# A minibinder against the molybdopterin synthase catalytic subunit

Our starting design is a 63-residue minibinder: MEPLFRVERIPVAEFRARYGVDPADLPDGTFNREEGDERVFAYYDPAEDPDRIDVIFPLAEKF

Its target is the molybdopterin synthase catalytic subunit: MHEQIRPSFALSDAPLQVEALRQALEHPRAGAFASFEGWVRNHNDGRSVAGLRYEAYAALAQAEGQRVLDEAMTRFSILQAQCVHRVGELGIGEMAVWVGVSAAHRGAAFEACRFIIDEVKARVPIWKHEHYLEGDAGWLHPESQ

The predicted pose of the binder on its target:
Amino acid sequence: MHEQIRPSFALSDAPLQVEALRQALEHPRAGAFASFEGWVRNHNDGRSVAGLRYEAYAALAQAEGQRVLDEAMTRFSILQAQCVHRVGELGIGEMAVWVGVSAAHRGAAFEACRFIIDEVKARVPIWKHEHYLEGDAGWLHPESQ
Amino acid sequence: MEPLFRVERIPVAEFRARYGVDPADLPDGTFNREEGDERVFAYYDPAEDPDRIDVIFPLAEKF
């Protein structure tokens, strides 16, 4: 029987492959899986958004993100965890971040998933720049999402 | 394209003088601290360059 896969934090400059990410967290002893997906919205602060760009100092972001996941493995009764954050140019609706957790029971899965995303947002240095629509409010309709 | 952060690579002695911490004592080479009204990040990889440390200054909003 293979040893459990270490938790990992990664940056990706390509669209996230959610089905592959989820499948990698399957575990014979897991009764629960929880995930979080962050998506690019079409508005920010009352302004219409065309897209955004994320940048990170890769080595620092990877070290800080890994530490968040290692803490989650210690603090919660979970089997596996992973987080991937997108960098580069993203359009509306693209997935910016994915978090996944597998655990024996749902309580720990939800708690760890929440902990990971909250700590990643607080601690991992990833910066963003929104691209607003020029002359913009007439281009965005509430139902066009 | 405008950068969203900038990096200063400075001598370890200068970092110690500025922030009161020896880069060799940083956990996993990482530093993340509020300094007054700013948040300052740093990364130290002694295997790459034991004499210098990267200090990272945000130019945009964080994620």

Every structure and binding verdict here comes from prediction, not measurement.

The binder's strands lay Phe5, Phe41, Tyr43 and Ile56 across a hydrophobic patch formed by target Tyr57, Leu60 and Trp127. Binder Asp28 and Thr30 meet Arg67 on a target helix, while both ends of the binder form backbone hydrogen bonds with target strands. Each mutant is compared with the parent, the best design so far.

## The sheet and the N-terminal loop

Problem: What happens with Pro3Asp in the opening loop and Asp54Glu in strand 4?

Solution: Predicted binding is much weaker. Binder Glu54 keeps the hydrogen bond to target Tyr57, and residue 3 stays peripheral. Binder Tyr43 leaves target Leu60, but other contacts form, so the cause is unclear.

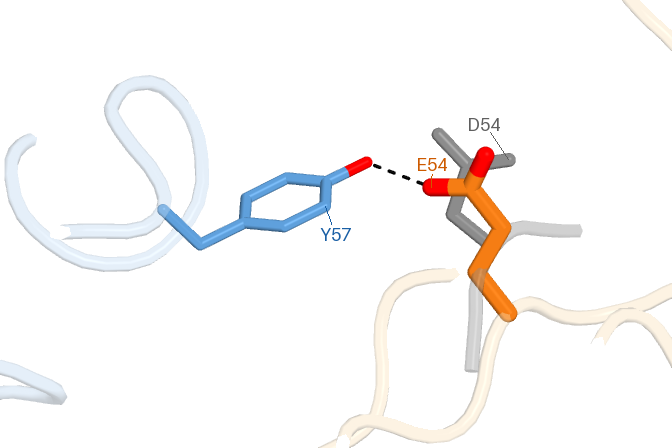
Asp54Glu beside target Tyr57, with the old side chain gray, the new one orange and target residues blue. In every panel, a dashed line is a polar contact in that particular model; the description keeps to bonds found in a majority of the models.

Problem: How does strand 4 respond to Ile56Leu and Pro58Met?

Solution: The modelled interface deteriorates sharply. Both original residues rest against target Trp127, and the mutant cannot be placed reliably. The replacements are still hydrophobic, so shape may matter here.

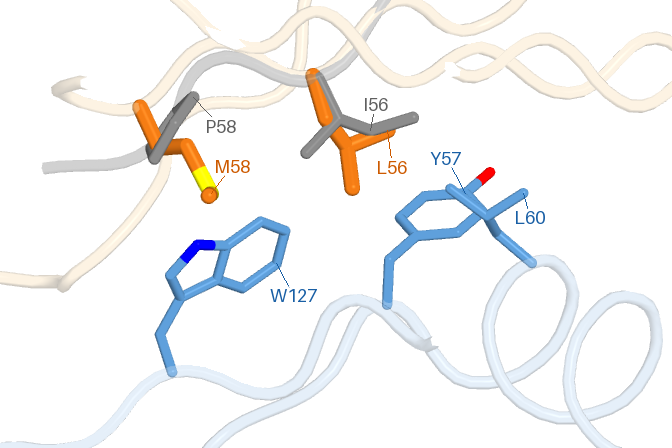
Ile56Leu and Pro58Met overlaid on the parent's pose, with target Tyr57, Leu60 and Trp127.

Problem: What about Phe5Met in strand 1, together with Ile56Val?

Solution: This mutant is predicted to bind far more weakly. Binder residue 5 loses target Glu55, and the shorter valine no longer reaches target Trp127. Thinner coverage of the patch is plausibly responsible, through either mutation.

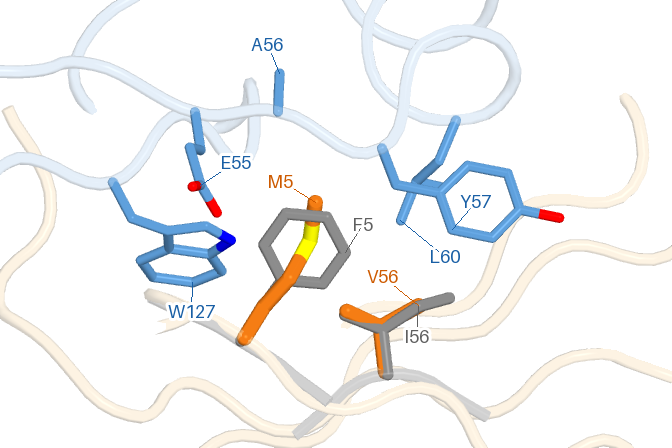
Phe5Met and Ile56Val with target Glu55, Ala56, Tyr57, Leu60 and Trp127.

Problem: Phe57Tyr adds a hydroxyl on strand 4. What follows?

Solution: It is predicted to be very harmful, and no dependable binding mode emerges. Binder Phe57 has no consistent contact with the target, so contacts offer no explanation.

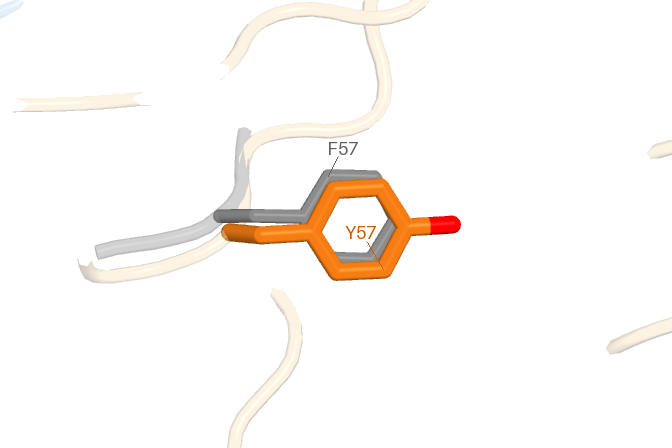
Phe57Tyr overlaid on the parent's pose.

Problem: How do Met1Trp and Leu4Tyr fare in the opening loop?

Solution: They are expected to reduce affinity greatly. Binder Tyr4 keeps leucine's neighbours but loses the backbone hydrogen bond to target Glu55, while binder residues 1 and 2 release target Arg53. The added bulk may lift the loop off the target strand.

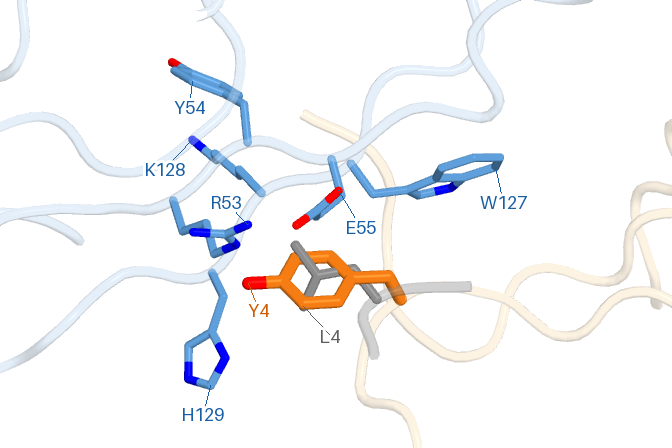
Leu4Tyr among target Arg53, Glu55, Trp127 and His129.

Problem: And Leu4Asn, combined with Phe41Met in strand 3?

Solution: Predicted binding is far weaker, with no trustworthy placement of the binder. Both original side chains help cover target Trp127; a small amide or a flexible thioether may do that poorly.

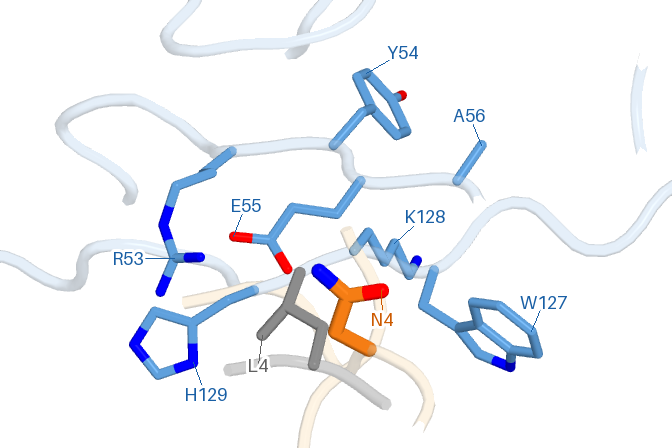
Leu4Asn overlaid on the parent's pose, with target Arg53, Glu55, Trp127 and His129.

Problem: Phe41Glu exchanges a ring for a charge. What would you expect?

Solution: It is predicted to be harmless, though the parent stays. Phenylalanine lies against target Leu60, Pro125 and Trp127, whereas glutamate only grazes the last two. New contacts from binder Phe63 to target Val120 and Lys121 might compensate.

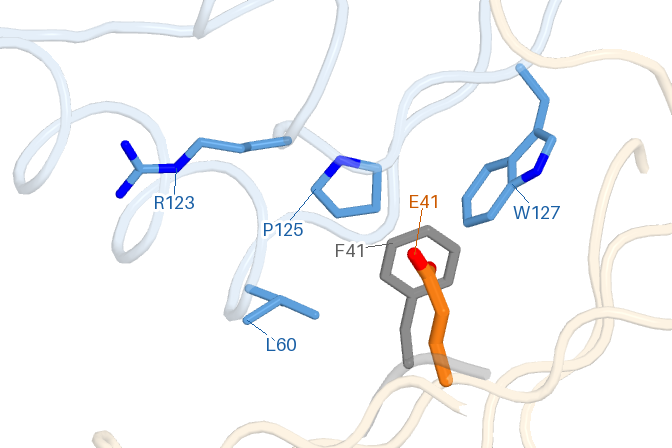
Phe41Glu with target Leu60, Arg123, Pro125 and Trp127.

## Around the target helices

Problem: What does Asp28Asn do in the loop before strand 2?

Solution: It is expected to reduce affinity. The neutral amide still touches target Arg67 but cannot form aspartate's salt bridge, and binder Pro27 loses its backbone hydrogen bond to that arginine. The charge probably anchors this loop.

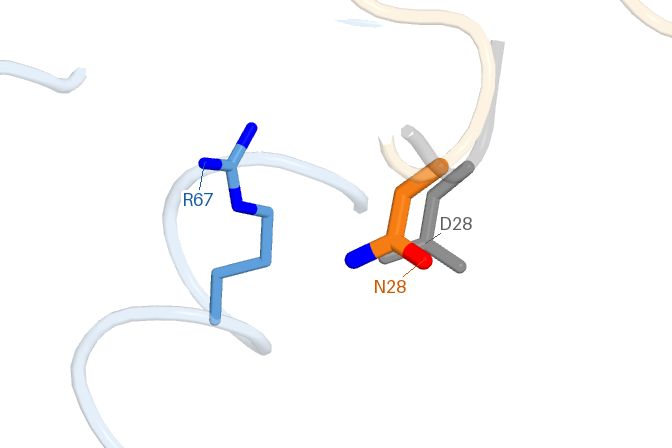
Asp28Asn beside target Arg67.

Problem: Suppose we combine Phe5Tyr with Tyr43Asn in strand 3?

Solution: The modelled interface deteriorates. Binder Tyr5 gains a hydrogen bond to the backbone of target Ala56, but binder Asn43 gives up the ring's contacts with target Ala59 and Leu60. The lost packing may outweigh the new bond.

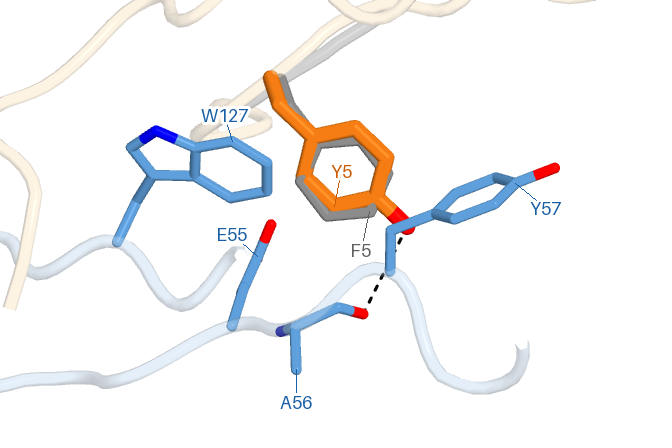
Phe5Tyr with target Glu55, Ala56, Tyr57 and Trp127.

Problem: What if Glu38Gln, in strand 3, accompanies Phe57Tyr?

Solution: Predicted binding is essentially unchanged, and the starting design remains the parent. Neither position engages the target steadily, leaving the difference from Phe57Tyr alone unexplained.

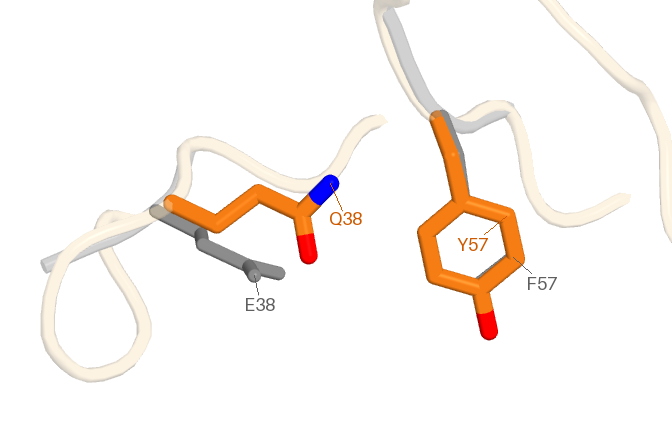
Glu38Gln and Phe57Tyr on the binder.

Problem: And if Asn32Gln, in strand 2, accompanies Phe57Tyr?

Solution: This mutant is predicted to bind more tightly and becomes the parent. Asparagine merely brushes target Arg123; the longer glutamine hydrogen-bonds to that residue's backbone and to target Glu64. Binder Tyr57 stays off the interface and fares badly alone, so glutamine's reach is the likelier cause.

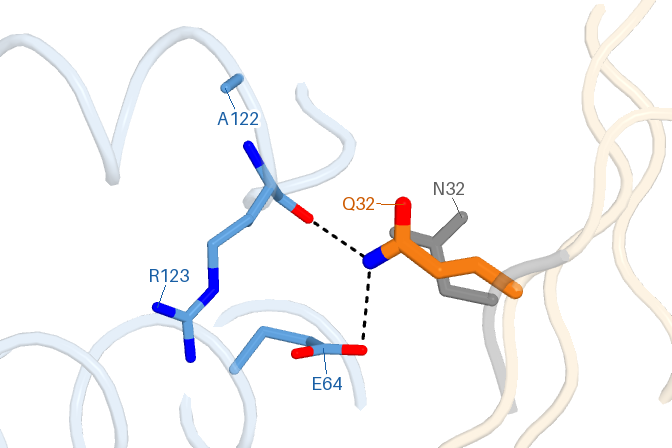
Asn32Gln with target Glu64, Ala122 and Arg123.

## The N-terminal loop and the binder's body

Problem: What does Met1Trp do by itself?

Solution: It is predicted to be harmless, and is not kept. Tryptophan retains methionine's contact with target Arg53 and adds a hydrogen bond to target Glu55. This points to Leu4Tyr as the earlier liability, although the parent has since changed.

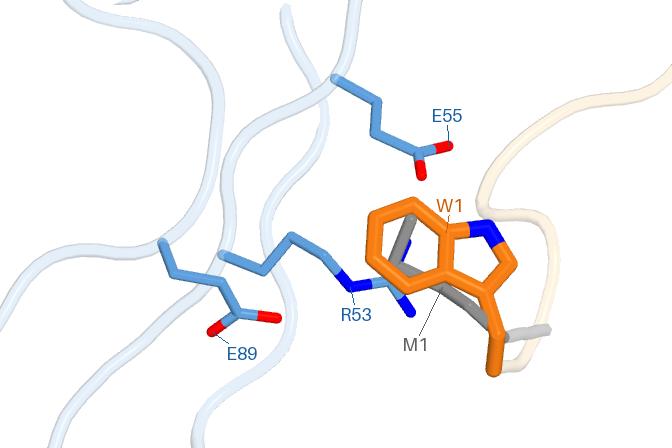
Met1Trp with target Arg53, Glu55 and Glu89.

Problem: How does the same loop take Glu2His and Leu4Lys?

Solution: The modelled interface deteriorates severely. Lysine hydrogen-bonds to target His129, but the loop's backbone bonds to target Arg53 and Glu55 disappear, as does the one between binder Glu61 and target Lys128. A side-chain bond apparently cannot replace that anchoring.

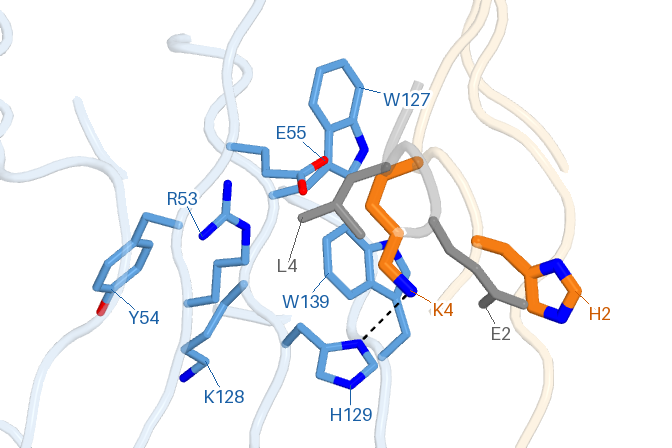
Glu2His and Leu4Lys with target Arg53, Glu55, Trp127, His129 and Trp139.

Problem: What comes of Tyr19Phe, in the binder's helix, with Glu38Gln?

Solution: The pair is predicted to be helpful, and both are carried forward. Neither residue holds a lasting target contact before or after. An indirect effect is possible, but the contacts reveal none.

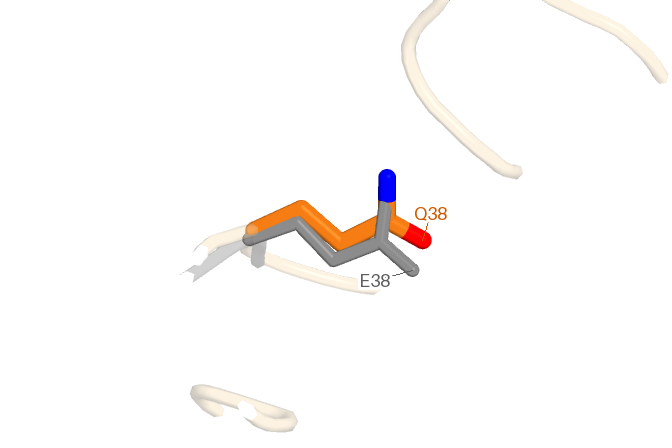
Glu38Gln on the binder.

## The middle strands and nearby loops

Problem: Where do Gln32Met and Ala42Gly, in strands 2 and 3, take us?

Solution: Predicted binding is weaker. Methionine forfeits glutamine's hydrogen bonds to target Glu64 and Arg123. Binder residue 42 only skims target Leu60 either way, but glycine could loosen the strand, so either mutation may contribute.

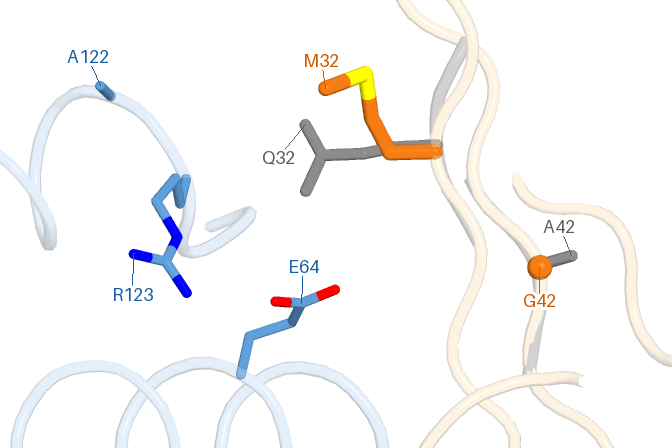
Gln32Met and Ala42Gly with target Glu64, Ala122 and Arg123.

Problem: What about Thr30Asp in strand 2, with Ala60Trp in the binder's tail?

Solution: They are expected to reduce affinity substantially. Aspartate turns threonine's hydrogen bond with target Arg67 into a salt bridge, but sits near negatively charged target Glu64, which loses its bond to binder Gln32. Repulsion is plausible, though the tryptophan, now against target His129, may share responsibility.

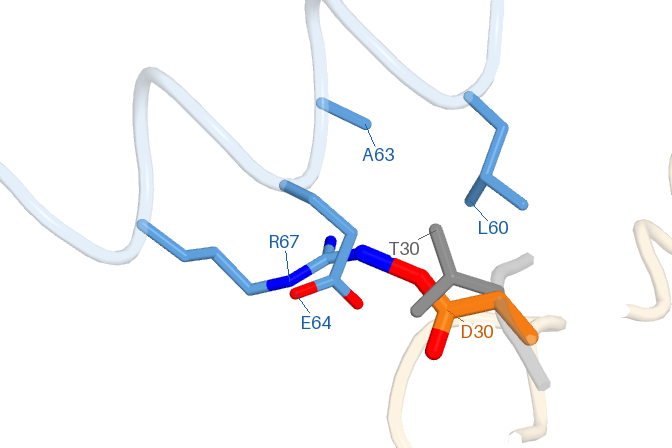
Thr30Asp with target Leu60, Ala63, Glu64 and Arg67.

Problem: How does Phe41Met fare alone?

Solution: It is predicted to be very harmful. Methionine touches the same target residues as phenylalanine: Leu60, Pro125 and Trp127. Ring loss is an incomplete explanation, since an earlier parent tolerates glutamate here.

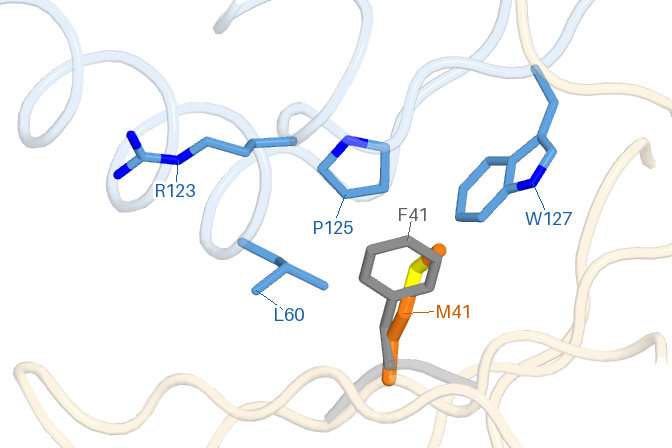
Phe41Met with target Leu60, Arg123, Pro125 and Trp127.

Problem: How does Phe41Tyr compare?

Solution: The modelled interface improves, making this mutant the parent. Tyrosine preserves the ring's contacts, and binder Lys62 now also meets target Pro125. The hydroxyl shows no hydrogen bond to the target, so a subtle adjustment of fit may be responsible.

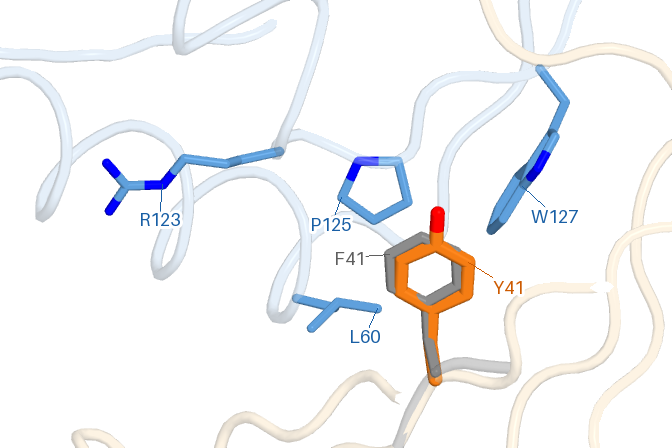
Phe41Tyr with target Leu60, Arg123, Pro125 and Trp127.

Problem: What happens with Asp28Arg and Gln32Ala together?

Solution: The mutant is predicted to bind more weakly. Binder residue 28 trades its salt bridge with target Arg67 for one with target Asp70, while alanine loses glutamine's hydrogen bonds. The new pairing seems insufficient to offset these losses.

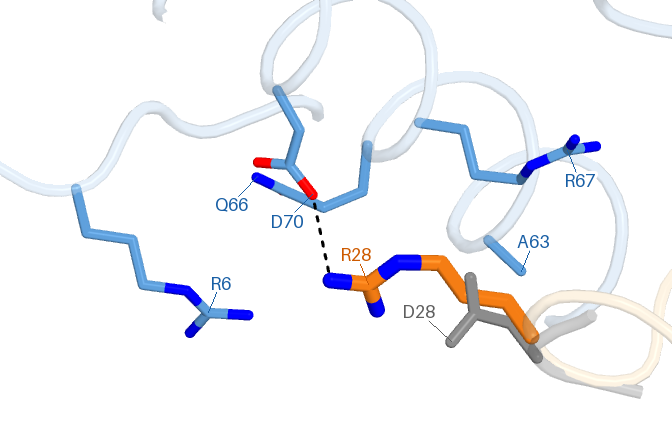
Asp28Arg with target Ala63, Gln66, Arg67 and Asp70.

## The whole interface

The best design carries Tyr19Phe, Asn32Gln, Glu38Gln, Phe41Tyr and Phe57Tyr, and is predicted to bind far more tightly than the start: MEPLFRVERIPVAEFRARFGVDPADLPDGTFQREEGDQRVYAYYDPAEDPDRIDVIYPLAEKF

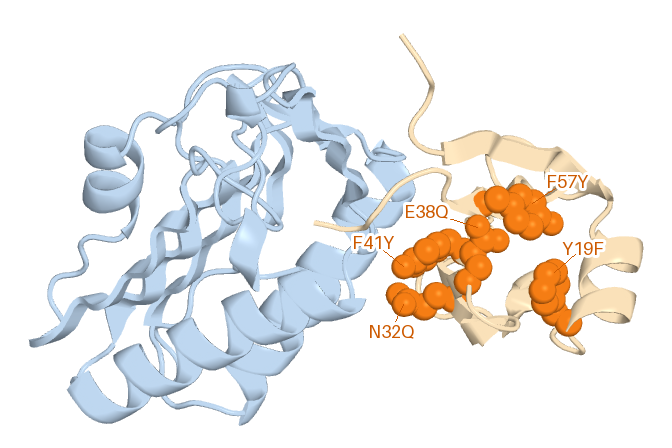
The final complex, with the target pale blue, the binder pale orange and mutated side chains as orange spheres.

The predictions favor close hydrophobic coverage of target Tyr57, Leu60 and Trp127, supplied by aromatic rings at binder positions 5 and 43, tyrosine at 41, isoleucine at 56 and proline at 58. Several of these preferences rest only on paired mutations. They also favor leucine at binder position 4, with backbone hydrogen bonds intact at both ends of the chain.

Along the target helix, they favor binder Asp28 opposite target Arg67, neutral binder Thr30, and a long amide at binder position 32 reaching target Glu64. They argue against methionine at binder position 41 and, more tentatively, against bulky or polar replacements at position 4 and negative charge beside target Glu64.